Nanobody mutations against an AIG2-like domain

An arginine on one of the target's helices offers the starting nanobody both a backbone hydrogen bond and a salt bridge. The target is a gamma-glutamylcyclotransferase AIG2-like domain-containing protein from Arenibacter. All structures and binding changes here are computed by a model, not measured.

Target sequence: MNGKSTIKIQEGKVGMIGYGMLSSLESLEEILGRKYEDPTYWIHLSGLQRAWNFVAPNNDPNFPAEYINYESFYLKNNSAIPYEKSIFLNIIENKDIRLNCTLYFLTHEELALFDQFELGYTRIDVTDRVEEYNFENGKVYAYKALPEYEYDDINDGDKSIIEKRYLDLVLASYDKLGKEHKLEFEQSTLPHDPKLVAPVIHRKIRE

Starting nanobody: QVQLQESGGGLVQPGGSLRLSCAASGTTYNLVSAGWYRQAPGKERELVASIIGSYRETYAESVEGRFTISRDNVKNTLYLQMNSLKPEDTAMYYCRDYRSGSWGQGTQVTVSS

The two are predicted to dock like this:
Amino acid sequence: MNGKSTIKIQEGKVGMIGYGMLSSLESLEEILGRKYEDPTYWIHLSGLQRAWNFVAPNNDPNFPAEYINYESFYLKNNSAIPYEKSIFLNIIENKDIRLNCTLYFLTHEELALFDQFELGYTRIDVTDRVEEYNFENGKVYAYKALPEYEYDDINDGDKSIIEKRYLDLVLASYDKLGKEHKLEFEQSTLPHDPKLVAPVIHRKIRE
Amino acid sequence: QVQLQESGGGLVQPGGSLRLSCAASGTTYNLVSAGWYRQAPGKERELVASIIGSYRETYAESVEGRFTISRDNVKNTLYLQMNSLKPEDTAMYYCRDYRSGSWGQGTQVTVSS
């Protein structure tokens, strides 16, 4: 325990990492349905890197129908052009990188709300990767893509899109934290291809 | 037990606007994944608009550009702003919470020429 503070996790609580959109307190509170009044911690995870390589088909039958029963189009020159897959942030192993992120403490029931939101992801135990703190009485989790949604190559033309609104929310969360946090985000994130970013619309499939 | 209460319906002339509200109670979470549906007489209930998380909105083609779904996390209330209303928008409008599967009781929108 040399040089590290210890956090005793409150009974019935668990740590959750925000490394993308969930680094925003506003985004966290939207899902929680309450004000988050516990401390928020800014920490680093050793050996993890952000990557734009969670990719899911827009009509993936493994997801609930309410979440996928639509057609997706990106907007270009006043045209709506169909696309097949959506790209989101993930974390991958990289021993040379430290990932700047937010740490929250939630009840187990509250964390289950995020399981429902993080379709195609799974919790991984990152307790021992936190550089600033040791923990007693609990674990710290982050959401990582399931293997079937983790892609190495996203060079399929216009078939895979990063939703501009999603990217903007992620970038705004780090901009709000200031220049140093934004620079660390850039240094710990594999860059996305800007051509993959577009405004999108989703239309309900006609029955 | 999630309870959903719609309001804001009414009679409006073509080209007019209404804002529907769906207030959620009996839950510890916000309506982060939810939608608005409508049902005209003799028709099946159809999706009008949905929101999933903070960023993804889905619209029926017939309302695209005219209707906007939004949410107020402080009031735990889902909204549907309806502009440029047409007679074919006449229906009972319902909200649905996707997490619980619960429905509201509905609010009537009538667009008369």
């Amino acid at each position: 325990m040399n040089g590290k503070s210890t956090i005793k996790i409150q009974e019935g609580k668990v740590g959750m990492i925000g490394y993308g959109m969930l680094s925003s307190l506003e985004s966290l509170e939207e899902i929680l349905g309450r004000k988050y009044e516990d401390p928020t911690y800014w920490i680093h995870l050793s050996g993890l890197q952000r990557a734009w390589n969670f990719v899911a088909p827009n009509n993936d039958p493994n997801f609930p129908a309410e979440y996928i029963n639509y057609e997706s189009f990106y907007l270009k020159n006043n045209s709506a052009i169909p696309y097949e897959k959506s790209i989101f942030l993930n974390i991958i192993e990289n021993k040379d990188i430290r990932l700047n992120c937010t740490l929250y403490f939630l009840t187990h029931e509250e964390l289950a709300l995020f399981d429902q939101f993080e379709l195609g992801y799974t919790r991984i135990d990152v307790t021992d990767r936190v550089e600033e703190y040791n923990f007693e009485n609990g674990k710290v989790y982050a959401y990582k893509a399931l293997p079937e949604y983790e892609y190495d190559d996203i060079n399929d033309g216009d078939k895979s899109i990063i939703e501009k609104r999603y990217l903007d929310l992620v970038l705004a969360s780090y901009d709000k934290l200031g220049k140093e946090h934004k620079l660390e985000f850039e240094q710990s994130t594999l860059p996305h291809d800007p051509k993959l970013v577009a405004p999108v619309i989703h239309r309900k499939i006609r029955e | 037990q999630v309870q959903l209460q719609e309001s804001g319906g009414g009679l409006v002339q073509p080209g007019g606007s209404l804002r529907l509200s769906c207030a959620a109670s009996g839950t510890t979470y916000n309506l982060v994944s939810a939608g608005w549906y409508r049902q005209a007489p003799g028709k099946e209930r159809e999706l009008v608009a949905s929101i999933i998380g903070s960023y993804r909105e889905t619209y029926a083609e017939s309302v695209e550009g005219r209707f906007t779904i939004s949410r107020d996390n402080v009031k735990n209330t889902l909204y549907l702003q309806m502009n440029s209303l047409k007679p074919e928008d006449t229906a009972m409008y319902y909200c649905r919470d996707y997490r619980s599967g619960s429905w509201g009781q509905g609010t009537q929108v009538t667009v008369s020429s």

Numbering runs sequentially along each chain, not by an antibody scheme. Mutations are always in the nanobody, and each variant is compared with the working design, the best so far.

The first variant combines Y29N in CDR1 with G53L in CDR2. Tyr29 only grazes the target's Leu32 and Gly33, and Gly53 hardly reaches its Phe117. Computed binding goes up, and this becomes the working design. Asn29 rests on the target's Leu113 and Leu53 on Phe117, while the nanobody's Ser33 gains a hydrogen bond to Tyr67. Covering an aromatic ring with leucine plausibly helps, though neither mutation is tested alone.

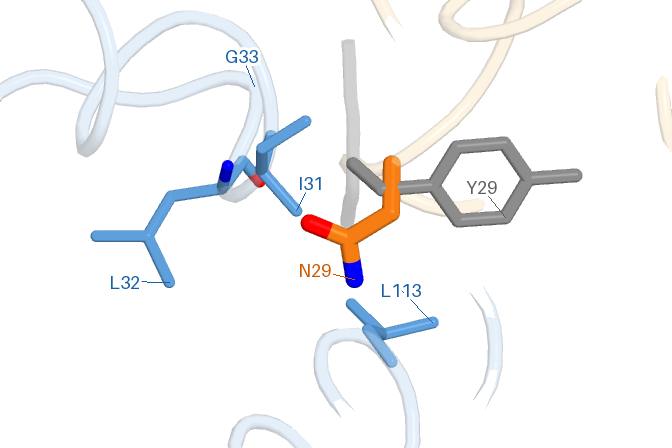
Y29N near target residues Ile31, Leu32, Gly33 and Leu113, with the old side chain gray, the new one orange and the target blue. The close-ups each come from a single predicted structure, whose polar contacts are dashed; the discussion ignores those that don't recur across predictions.

Next, N29Y is paired with R56L. Asn29 touches the target's Leu113; Arg56, in CDR2, hydrogen-bonds to the target's Tyr70, Ser86 and His202 and forms a salt bridge with Glu163. Computed binding drops sharply, and the model cannot place the nanobody reliably. The starting design accommodates Tyr29, so suspicion falls on Leu56, whose side chain can make none of those polar bonds.

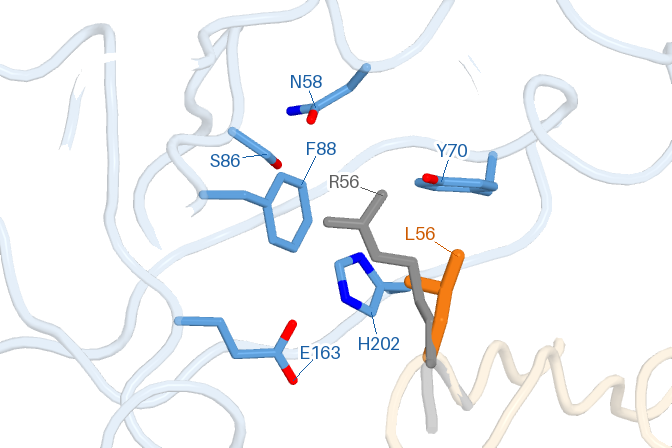
R56L among target residues Tyr70, Ser86, Glu163 and His202.

Y55H and R56K alter neighbors in CDR2. Tyr55 lies against the target's Met21 and Phe88 and makes a backbone hydrogen bond to Arg165, while Arg56 holds its polar network. The result is a large fall in computed binding, with no dependable pose. Lysine keeps the charge but lacks arginine's spread of hydrogen-bond donors, and histidine is more polar than tyrosine; either could be responsible.

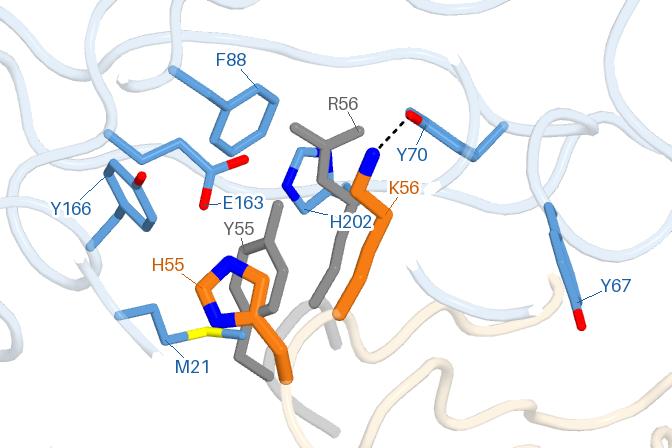
Y55H and R56K near target residues Met21, Tyr70, Phe88, Glu163 and His202.

Another variant joins Y55H to Y98R, replacing the tyrosine on the target's Met21 and Phe88 and a CDR3 tyrosine on its Glu66 and Tyr67. Computed binding goes far down, and the arrangement of the complex is uncertain. Arg56 is intact here, which suggests histidine suits the hydrophobic contacts poorly, although Arg98 may contribute.

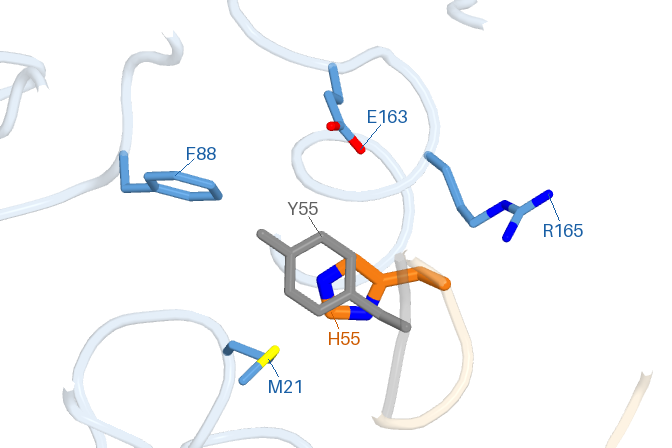
Y55H beside target residues Met21, Phe88, Glu163 and Arg165.

S54Y and E57S come together in CDR2. Ser54 sits against the target's Glu30, and Glu57 forms a salt bridge with its Arg165. Computed binding goes down. Tyr54 reaches the target's Met21, Glu30 and Ile31 and hydrogen-bonds to Ser27, but Ser57 merely brushes His202. Losing the salt bridge may outweigh the added packing.

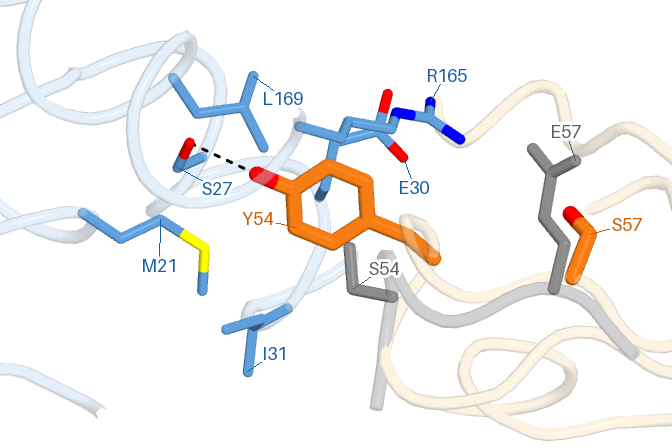
S54Y and E57S with target residues Met21, Ser27, Glu30, Ile31 and Arg165.

T28W enlarges a CDR1 residue that skims the target's Leu32 and Gly33, and Y55N removes the ring lying on Met21 and Phe88. A steep loss of computed binding follows, without a trustworthy pose. Small, polar asparagine probably covers that hydrophobic surface badly, but the bulk of Trp28 cannot be ruled out.

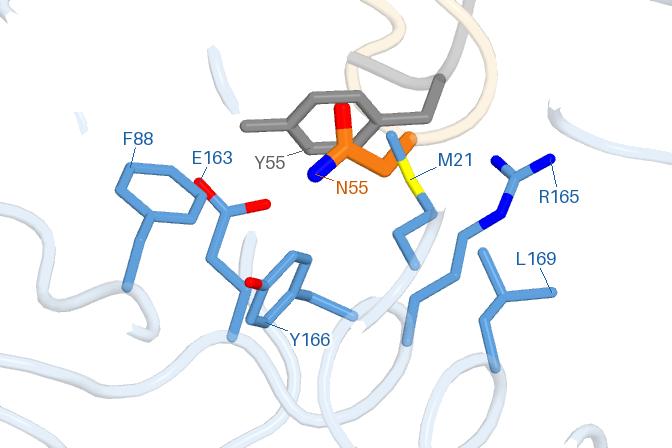
Y55N facing target residues Met21, Phe88, Tyr166 and Leu169.

Y55I changes only that tyrosine on the target's Met21 and Phe88. Computed binding is essentially unchanged, and the working design stays. Ile55 keeps Met21 and the backbone bond to Arg165, though the Phe88 contact goes, as does the hydrogen bond from the nanobody's Arg56 to His202. Hydrophobic character seems to matter more here than a ring or hydroxyl.

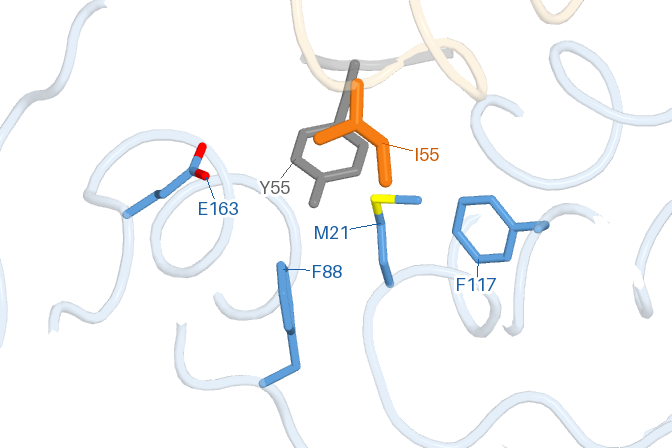
Y55I near target residues Met21, Phe88, Phe117 and Glu163.

Y55W with R56G enlarges the ring on the target's Met21 and Phe88 and removes the side chain bonded to Tyr70, Ser86, Glu163 and His202. Computed binding falls a long way, and no convincing pose emerges. Glycine gives up the whole polar network and loosens the loop, a likely cause, though this pair cannot clear tryptophan.

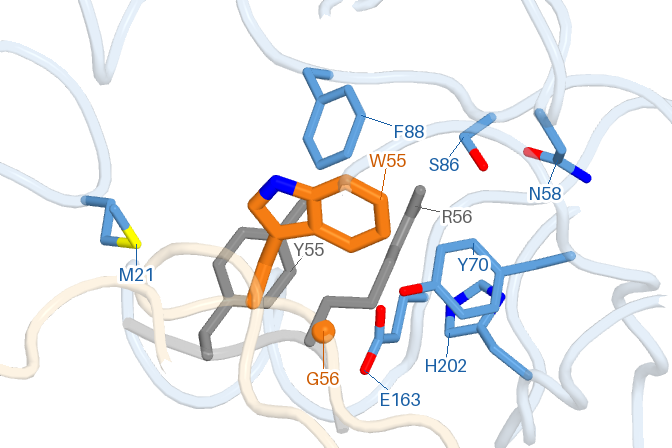
Y55W and R56G among target residues Met21, Tyr70, Ser86, Phe88, Glu163 and His202.

The following variant combines N29S and Y55W, changing the residues on the target's Leu113 and on its Met21 and Phe88. Computed binding rises, and both mutations enter the working design. Ser29 has no lasting contact, while Trp55 keeps tyrosine's partners and adds the target's Glu163, Tyr166 and Leu169. The larger ring probably fills this pocket better, though serine may share the credit. Gly56 now looks like the cause of the preceding loss.

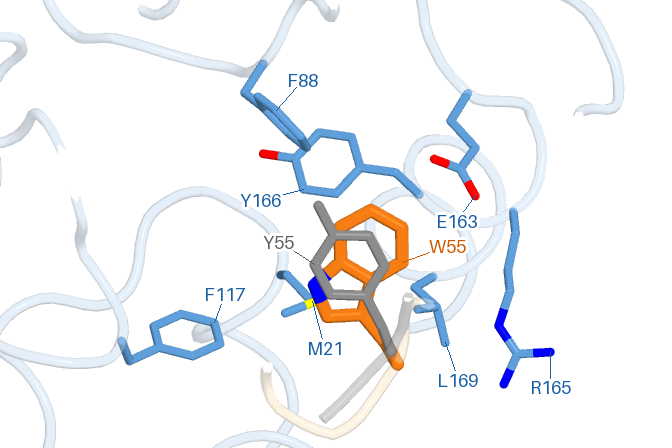
Y55W with target residues Met21, Phe88, Glu163, Arg165, Tyr166 and Leu169.

N30E puts a charge on a CDR1 residue that scarcely meets the target's Ile31. Computed binding holds about level, so the mutation is not kept. Glu30 of the nanobody finds no steady partner, which may explain why the charge matters little.

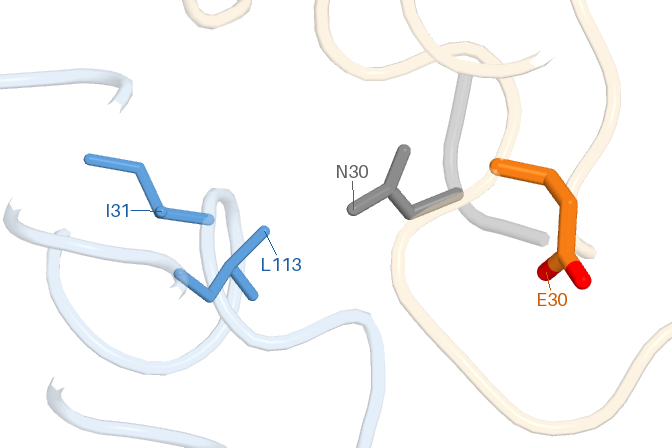
N30E near target residues Ile31 and Leu113.

W55R replaces the ring that contacts the target's Met21, Phe88, Glu163, Tyr166 and Leu169. This sends computed binding far down and leaves the pose unresolved. Despite the nearby Glu163, a positive charge probably fits poorly among hydrophobic side chains and next to the target's Arg165.

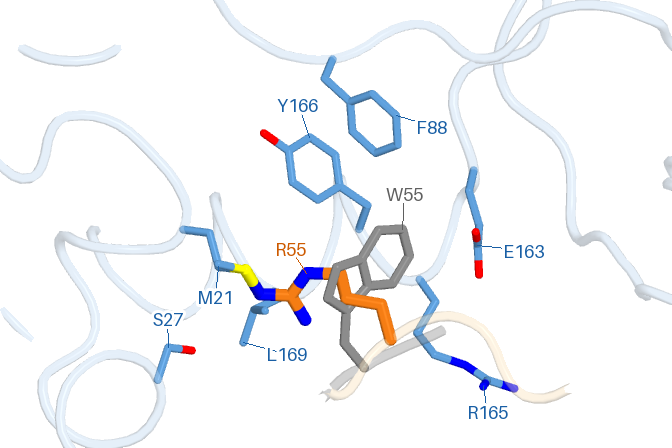
W55R among target residues Met21, Phe88, Glu163, Arg165, Tyr166 and Leu169.

S54K is tried with Y59L. Ser54 hydrogen-bonds to the target's Glu30, and Tyr59, in CDR2, pairs its backbone with those of His202 and Lys204. Computed binding declines heavily. Leu59 preserves the pairing, and Lys54 forms a salt bridge with Glu30, touches Leu169 and makes a backbone bond to Arg165, while Trp55 loses its own. Burying lysine or disturbing the loop could be costly, but the contacts do not explain so large a loss.

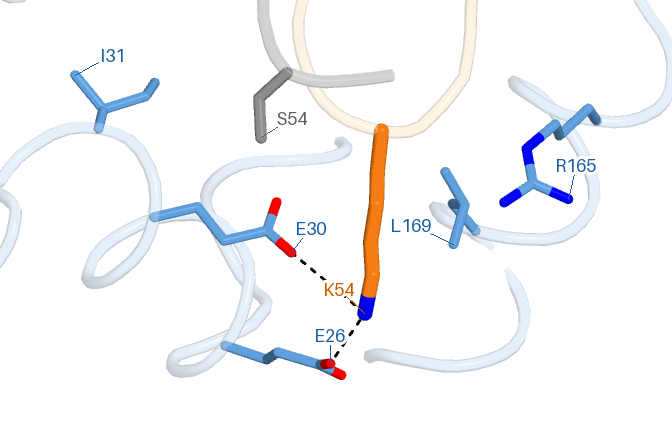
S54K near target residues Glu30, Ile31, Arg165 and Leu169.

I52Y and R99K change a CDR2 residue resting on the target's Tyr67 and a CDR3 residue at the fringe of its Leu113 and Gln116. Again computed binding goes far down. Tyr52 keeps Tyr67 and hydrogen-bonds to the Phe117 backbone, and Lys99 lies on Leu113. The framework's Arg71 and Asn73 lose bonds to the target's backbone at Glu30 and Glu29. Crowding by tyrosine is possible, but the contacts give no clear cause.

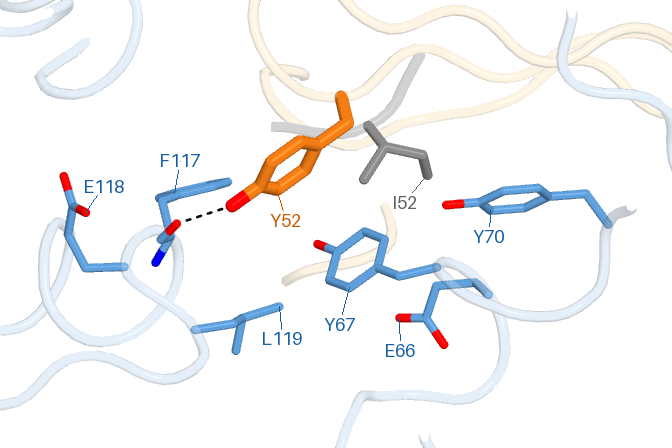
I52Y beside target residues Glu66, Tyr67, Tyr70 and Phe117.

T58V swaps a hydroxyl for a methyl where CDR2 leans on the target's Tyr70 and His202. Up goes computed binding, and Val58 joins the working design. It keeps the same partners, so a nonpolar group of similar shape probably suits those rings better. The same Arg71 and Asn73 bonds disappear here too, so their loss alone is unlikely to explain the previous result.

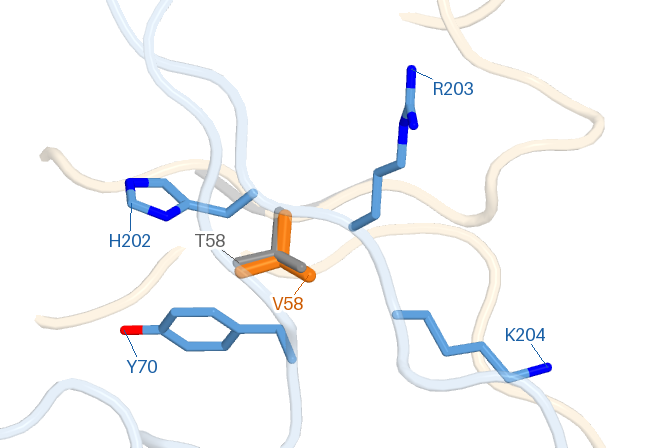
T58V with target residues Tyr70, His202, Arg203 and Lys204.

V32I and S54W enlarge a CDR1 residue on the target's Ile31 and a serine now only lightly touching its Glu30. Computed binding increases, and both are kept. Ile32 stays on Ile31, while Trp54 spreads across the target's Met21, Ser27, Glu30, Ile31, Phe117 and Leu169. The nanobody's Glu61 gains a backbone bond with Lys204, and Arg56 loses its bond to Ser86. The broad ring, with Glu57 retained this time, is the likelier contributor, but it is not isolated.

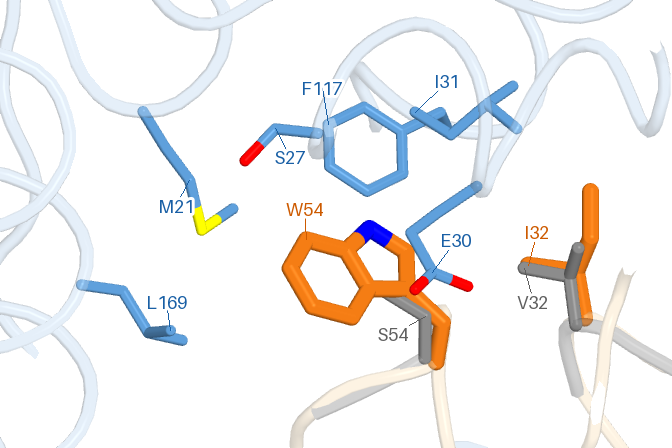
V32I and S54W with target residues Met21, Ser27, Glu30, Ile31, Phe117 and Leu169.

This last variant is the best overall, carrying Y29S, V32I, G53L, S54W, Y55W and T58V. Its computed binding is far above that of the start, and its interface is confidently predicted.

Final nanobody: QVQLQESGGGLVQPGGSLRLSCAASGTTSNLISAGWYRQAPGKERELVASIILWWREVYAESVEGRFTISRDNVKNTLYLQMNSLKPEDTAMYYCRDYRSGSWGQGTQVTVSS

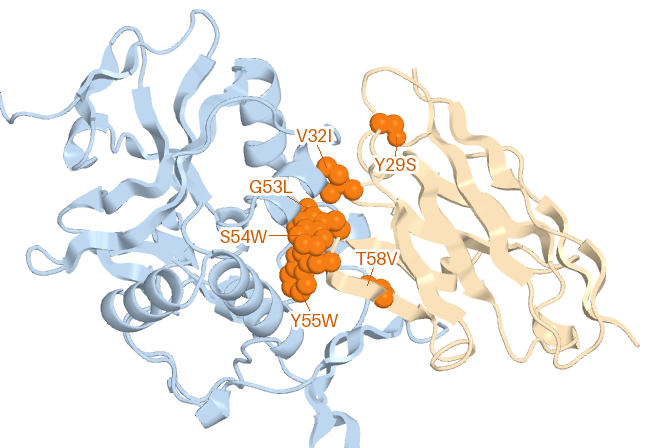
The final complex, with the target pale blue, the nanobody pale orange and side chains that differ from the start as orange spheres.

The predictions favor an interface carried by CDR2. They favor leucine at nanobody position 53 against the target's Phe117, and large hydrophobic side chains at 54 and 55, with tryptophans the best found, over its Met21, Ile31, Phe88 and Leu169. Valine at 58 suits the target's Tyr70 and His202. Around this core, the best designs keep Arg56 paired with the target's Glu163, Glu57 with its Arg165, and the backbone of Tyr59 bonded to its His202 and Lys204. Nanobody positions 29 and 30 appear more forgiving. The predictions argue against charged or small polar residues at 55 and, on the evidence of paired mutations only, against replacing Arg56 or Glu57, or placing lysine at 54 or tyrosine at 52.